# Nanobody variants against RNA 2',3'-cyclic phosphodiesterase

The target is RNA 2',3'-cyclic phosphodiesterase from Methylacidiphilum.

Target sequence: MNHSKDLKEEEKKERFFFAFWPDENLQSLLSKQAKDLFPKIEGRAIPQDSLHITVLFLGWTLPSLIDEITKQIPSFLKPEGFPLSLPFDKAVFKKKGKEGIIWFEATLVPLALEKLIKELIQLMIHKKVDFQAYDKFIPHITVFRHVSYKSVPDNMKKNQPIILPTPFELTIEALHLVRSELRPSGSHYTKIWSYSLKQ

Starting nanobody, numbered sequentially along the chain: EVQLLESGGGEVQPGGSLRLSCAASGFDIHLFKMSWYRQAPGKQREWVSHIRPNDALKYAESVKGRFTISRDNAKNTLYLQMSSLRAEDTAVYYCARTVMIDGELVNVWGQGTLVTVKP

Backbone model:
Amino acid sequence: MNHSKDLKEEEKKERFFFAFWPDENLQSLLSKQAKDLFPKIEGRAIPQDSLHITVLFLGWTLPSLIDEITKQIPSFLKPEGFPLSLPFDKAVFKKKGKEGIIWFEATLVPLALEKLIKELIQLMIHKKVDFQAYDKFIPHITVFRHVSYKSVPDNMKKNQPIILPTPFELTIEALHLVRSELRPSGSHYTKIWSYSLKQ
Amino acid sequence: EVQLLESGGGEVQPGGSLRLSCAASGFDIHLFKMSWYRQAPGKQREWVSHIRPNDALKYAESVKGRFTISRDNAKNTLYLQMSSLRAEDTAVYYCARTVMIDGELVNVWGQGTLVTVKP
């Protein structure tokens, strides 16, 4: 049995997600603020160069299908209102059993961003690409994982956020497709494709 | 408001067939991984089958070749066609929606529908 191509071209699935990625200067400020706010946290700090906003997790997907959808994005997405400034003013603890996650959370979700994500999901449906659906997109930047609940400040245990002493904004001007590899040292991220959202 | 309402359960003889339905409201089923689970008396809830947004299907080994999962997007309804039923298939069957909440995948359940296969 032959296809249009050589049978030796067996393709393996890899892990992918769409993301917004802060520049190096902002990542440095975020990493510093996270350490200053949580000096006694027992958990794993996210490496500075890995700080990002996950937009849509695709999971295990064929790279050839990824190539196909990235070629379609420029004609399929109709970004309006970009570049977009997304303000962040708080740190939030999300409990996961006896552990949890601390992230910086955006103050709001602009309509332009909700529209972009809806369009992206519609492309995934049209191209039959799997993805992990949300009920509600909450833009956030994870700063600690595997946080011991006992090490969390008392007010955060009561589901109250900590107000950032240095609020910041992330300018969203590009959408990235990122490959995730699990290594002994943790997840390794490679931006394999980028798309300017500037009009 | 999100709801999952299962129906179609009942009593059946061994070797018989049933079709379970799960009517969804408050969301579009084609956007989410949708699953069937079952729970026999005194046992833990176990996965039976799922269908993903990309139409990929998967079945537990114990039901392969006998059960078929499907959905009707126009009716927003998930189905489980069960055939060659055995006494071991007696359980409450649950429809489930898998959704990402706070960076973690969570199942949201329906009320369940009872399937009894007579000994």

Every structure and outcome here is a computed prediction, and none rests on a measurement.

## 1. N54L and G103R

In the presence of N54L and G103R, predicted binding appears diminished relative to the starting design. Binder N54 lies against target K128, V129 and D130; leucine trades D130 for I125, and the salt bridge from binder D55 to K128 disappears. Binder G103 only grazes target K96, whereas arginine hydrogen-bonds to target S187 but sits near target R44 and R145, where like charges probably repel. The starting design remains the template, the best design so far and the base for the next variant.

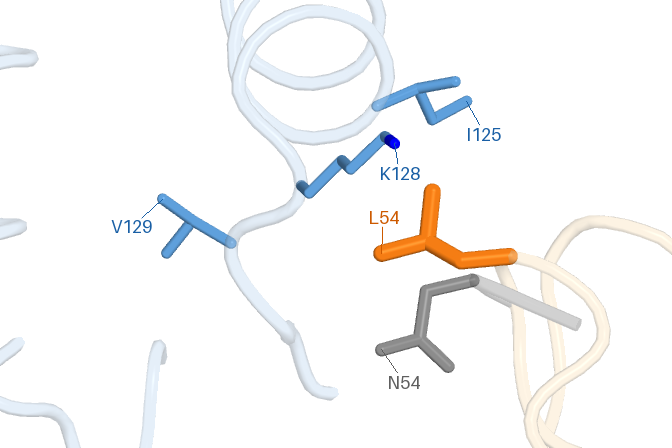
N54L, with the old binder laid onto the new pose, the old side chain gray, the new one orange, and target I125, K128 and V129 blue. In every panel, a dashed line is a polar contact in that particular model; only those that persist from model to model count as bonds in the text.

## 2. P53Y and D55L

Computed against the template, P53Y with D55L is strongly negative for binding. In the template, binder P53 rests on target F131 and binder D55 pairs with target K128. Leucine cannot form that salt bridge, and tyrosine may be too bulky, but the variant has no reliable modelled pose to check either idea against.

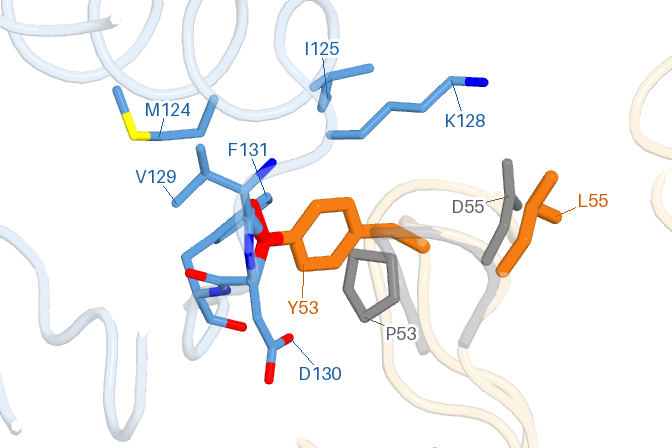
P53Y and D55L, with target K128, D130 and F131 among the residues drawn.

## 3. N54K and D55Y

With N54K and D55Y, predicted engagement with the target fades sharply. Binder K54 gains a salt bridge to target D130 but loses touch with V129, while binder Y55 gives up the bridge to target K128 and finds no lasting partner. The new charge pair apparently cannot make up for what is lost.

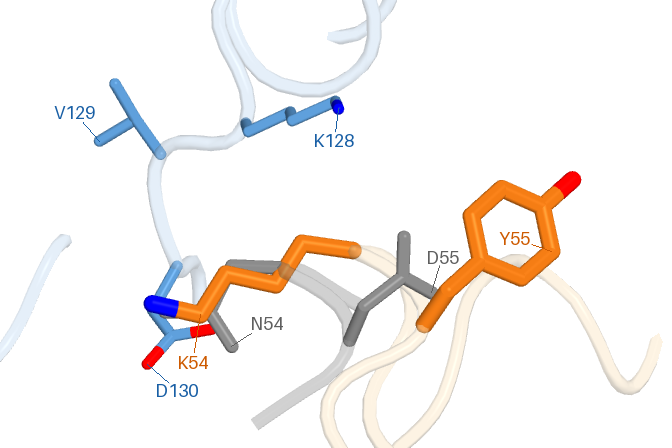
N54K and D55Y beside target K128, V129 and D130.

## 4. P53W and L105T

Our model estimates that P53W with L105T greatly diminishes binding. The swaps replace the binder residues that lean on target F131 and Q132, respectively, and the resulting complex is too uncertain to interpret. This second setback with a large aromatic at binder position 53 suggests limited room, though neither aromatic is tried alone.

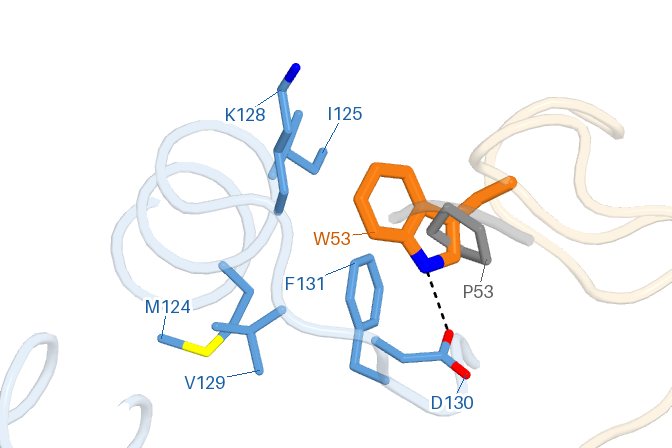
P53W, shown with target M124, I125 and K128 through F131.

## 5. F32M and D102E

Once F32M and D102E are in the sequence, affinity is expected to be lower. Binder M32 keeps the phenylalanine's contact with target A133. Binder D102 rests on target W103, forms a salt bridge with K94 and hydrogen-bonds through its backbone to K96. The longer glutamate keeps W103 but exchanges both lysines for contact with target I101 and hydrogen bonds to H140 and T142. Binder V99 and M100 also leave target Y134, so the extra length may displace the CDR3 loop.

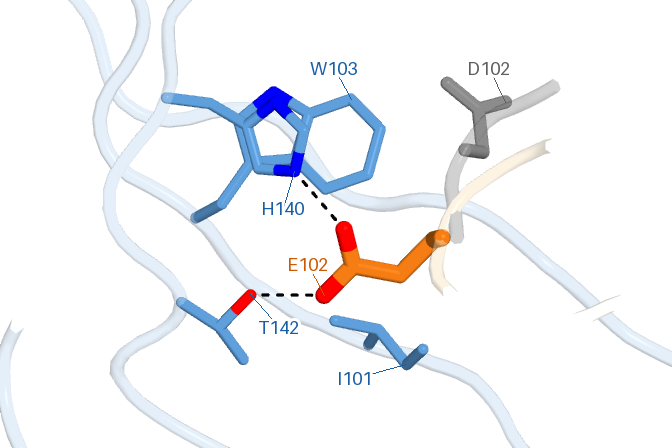
D102E, with the old binder laid onto the new pose, among target I101, W103, H140 and T142.

## 6. F32I and V99K

F32I and V99K are predicted to make the nanobody bind the target far worse. In the template, binder F32 meets target A133, and binder V99 sits against target Y134 and D135. A lysine might in principle pair with D135, but no dependable pose emerges, so contacts cannot explain the drop.

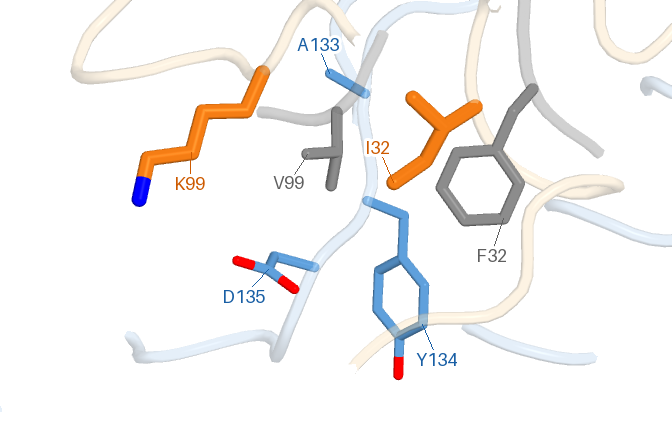
V99K and F32I, shown with target A133, Y134 and D135.

## 7. R52L and N54D

In the presence of R52L and N54D, modelled binding appears greatly diminished. Leucine cannot keep the salt bridge from binder R52 to target D130, and N54D puts a negative charge at a position that touches the same aspartate. Attraction may turn into repulsion, although the variant cannot be placed on the target with confidence.

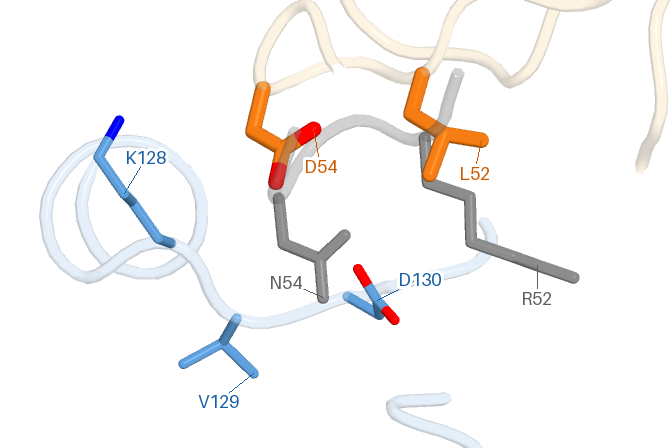
N54D and R52L, shown with target K128, V129 and D130.

## 8. F32Y and N54V

Computed against the template, F32Y with N54V is negative for binding. Binder Y32 stays on target A133 and adds a hydrogen bond to the Y134 backbone. Binder V54, however, retains only target K128, and the binder loses both the D55 salt bridge and M100's contact with target Q132. The bridge also disappears alongside N54L, suggesting that a hydrophobic residue here unsettles this part of CDR2.

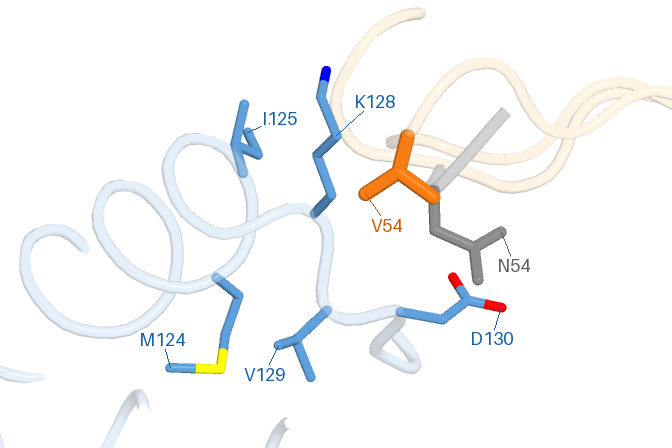
N54V, with target K128, V129 and D130 among the residues drawn.

## 9. V99A and I101T

With V99A and I101T, predicted engagement with the target intensifies. Binder A99 lets go of target Y134 but stays against D135, while binder residue 101 goes from brushing target K96 to brushing D135. Between them, binder M100 gains a backbone-to-backbone hydrogen bond with D135. A smaller side chain at 99 may let the main chains draw closer, though the swaps are not tested separately. This variant becomes the template.

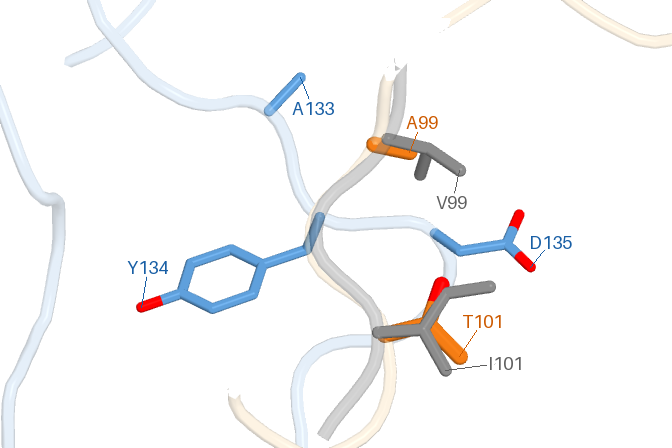
V99A and I101T beside target A133, Y134 and D135.

## 10. L31Y and R52I

Our model estimates that L31Y with R52I diminishes binding. Binder L31 touches target I125, and tyrosine extends that contact to I121 on the same helix. Binder I52 still meets target D130 but has no charge to pair with it. Nearby CDR2 contacts shift, and binder D55 loses its bridge to target K128. The lost salt bridges probably outweigh the added hydrophobic contact.

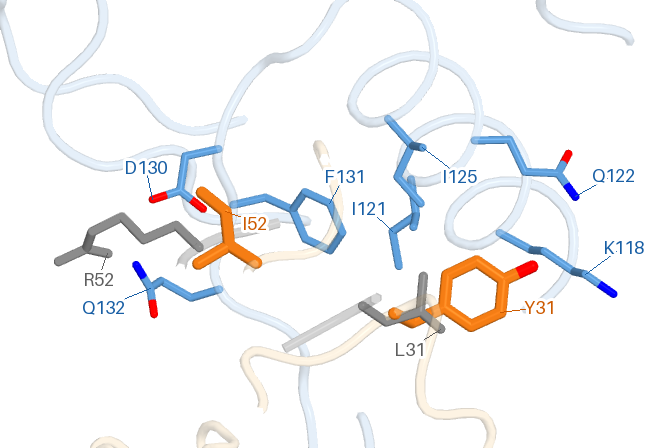
L31Y and R52I, with target I121, I125 and D130 among the residues drawn.

## 11. T101I and E104G

Once T101I and E104G are in the sequence, affinity is expected to be higher. The restored binder I101 settles against target D135, which threonine only skims, and its backbone hydrogen-bonds to target K96. Binder G104 gives up the glutamate's salt bridge to K96, so that pair seems dispensable; glycine's flexibility may help the loop fit. This variant becomes the template, differing from the start by V99A and E104G.

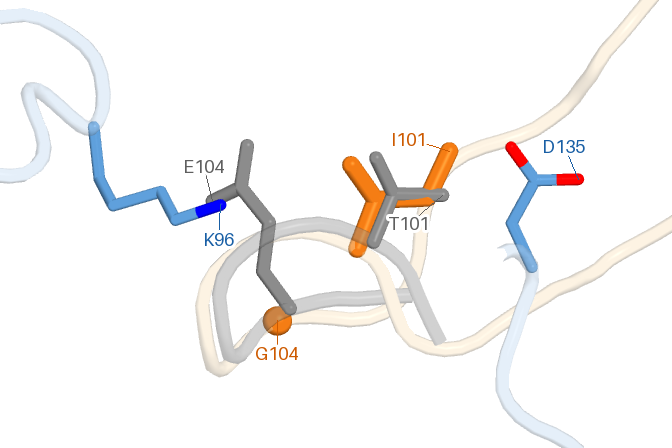
T101I and E104G beside target K96 and D135.

## 12. L31R and M100F

L31R and M100F are predicted to make the nanobody bind the target far worse. Binder L31 makes only glancing contacts in this template, while arginine lays a charged side chain against hydrophobic target I121. Binder F100 keeps the methionine's contacts with target Q132, A133 and Y134 and reaches F57, but loses the backbone hydrogen bond with D135. Binder A99 also leaves D135, so the rigid ring may pry this segment away.

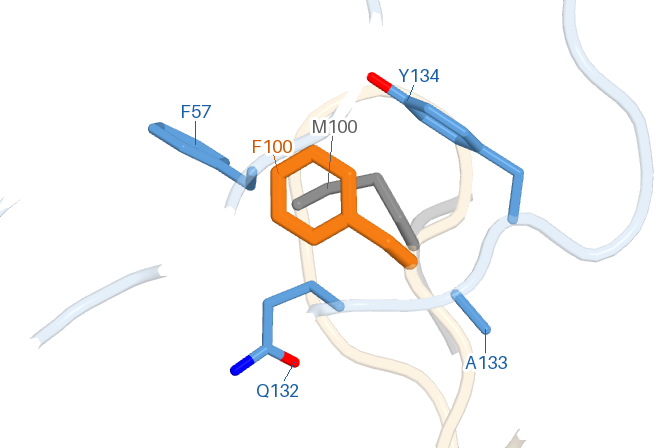
M100F among target F57, Q132, A133 and Y134.

## 13. H30M and R52H

In the presence of H30M and R52H, predicted binding appears diminished. Binder M30 rests on target I125, which the original histidine hardly reaches. Binder H52 still touches target D130, but with a hydrogen bond in place of the salt bridge. Histidine is mostly neutral, so this fits the inference from R52L and R52I that D130 favors a positive partner here.

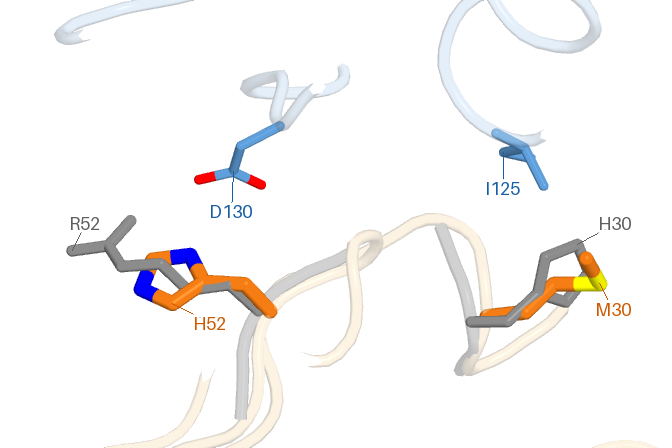
R52H and H30M beside target D130 and I125.

## 14. D55S and R97I

Computed against the template, D55S with R97I is strongly negative for binding. Binder D55 and R97 form salt bridges with target K128 and D135, respectively, and neither replacement holds a stable contact. Binder A99 loses D135 as well. The missing charge pairs probably explain the drop, though their shares cannot be separated.

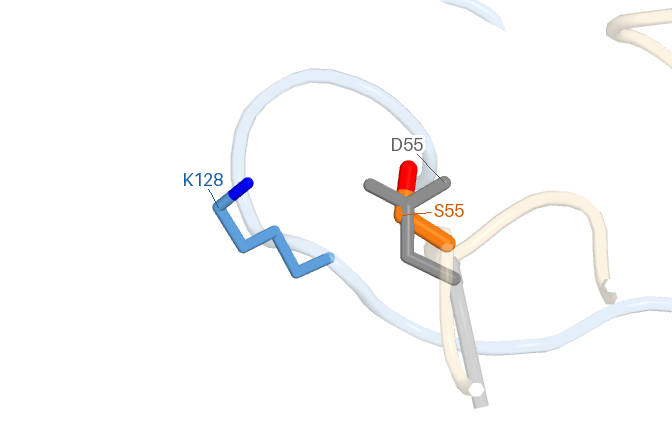
D55S, shown with target K128.

## 15. P53T and G103D

With P53T and G103D, predicted engagement with the target intensifies. Binder T53 keeps the proline's contact with target F131 and adds hydrogen bonds to D130 and the F131 backbone; threonine offers a hydroxyl and a backbone NH, both absent from proline. Binder D103 replaces a glycine that scarcely meets the target and hydrogen-bonds to target Y134 and H140. Binder M100 loses target Q132, apparently a tolerable cost. Either swap could supply the gain, and both enter the template.

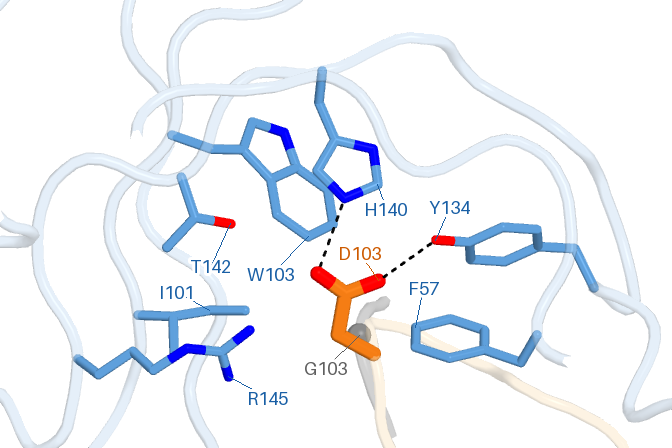
G103D, with target Y134 and H140 among the residues drawn.

## 16. D55E and L105Y

Our model estimates that D55E with L105Y diminishes binding. Binder Y105 lies against target Q132, as the leucine does. Binder E55 keeps the negative charge yet loses the salt bridge to target K128, which suggests that side-chain length matters as well as charge. Neither swap is kept.

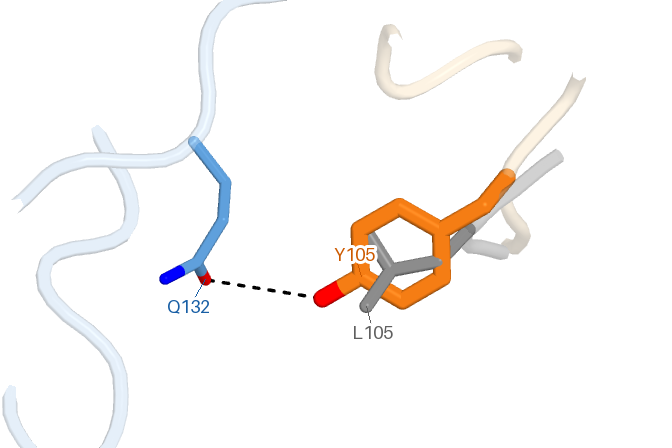
L105Y beside target Q132.

## The best design

Variant 15 ranks highest, with a confidently modelled interface and far better predicted binding than the start. It carries P53T, V99A, G103D and E104G.

Final sequence: EVQLLESGGGEVQPGGSLRLSCAASGFDIHLFKMSWYRQAPGKQREWVSHIRTNDALKYAESVKGRFTISRDNAKNTLYLQMSSLRAEDTAVYYCARTAMIDDGLVNVWGQGTLVTVKP

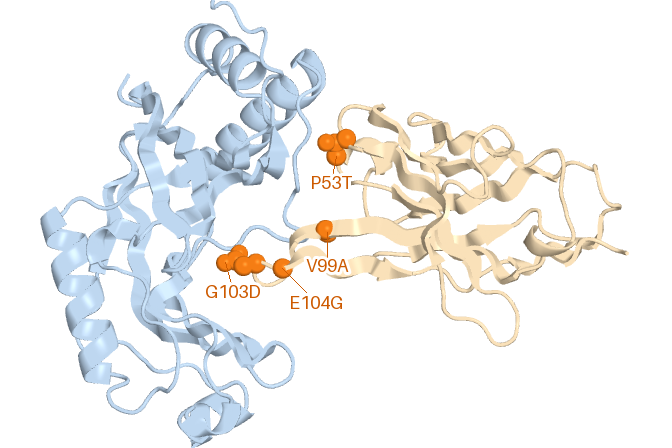
The whole final complex, with the target pale blue, the binder pale orange and the side chains that differ from the start as orange spheres.

## What this target wants from a binder

The predictions favor a binder that follows the target loop from K128 to D135 and matches its charges: arginine at binder position 52 for D130, aspartate at 55 for K128, and arginine at 97 for D135. In CDR2 they also favor compact polar residues, threonine at 53 and asparagine at 54. Binder F32 and L105 supply nonpolar contact with target A133 and Q132.

In CDR3, the favored pattern is a small residue at 99, methionine at 100 with its backbone bonded to target A133 and D135, isoleucine at 101 and glycine at 104. Aspartate at 102 pairs with target K94, and aspartate at 103 hydrogen-bonds to target Y134 and H140.

The predictions disfavor neutralizing binder positions 52, 55 or 97, lengthening the aspartates at 55 or 102, placing aromatics at 53 or 100, making 54 hydrophobic, and adding positive charge at 99 or 103. Extra contact with target I121 and I125 does not rescue any variant that loses bonds to the loop. Because every variant carries two swaps, these single-position preferences remain inferences.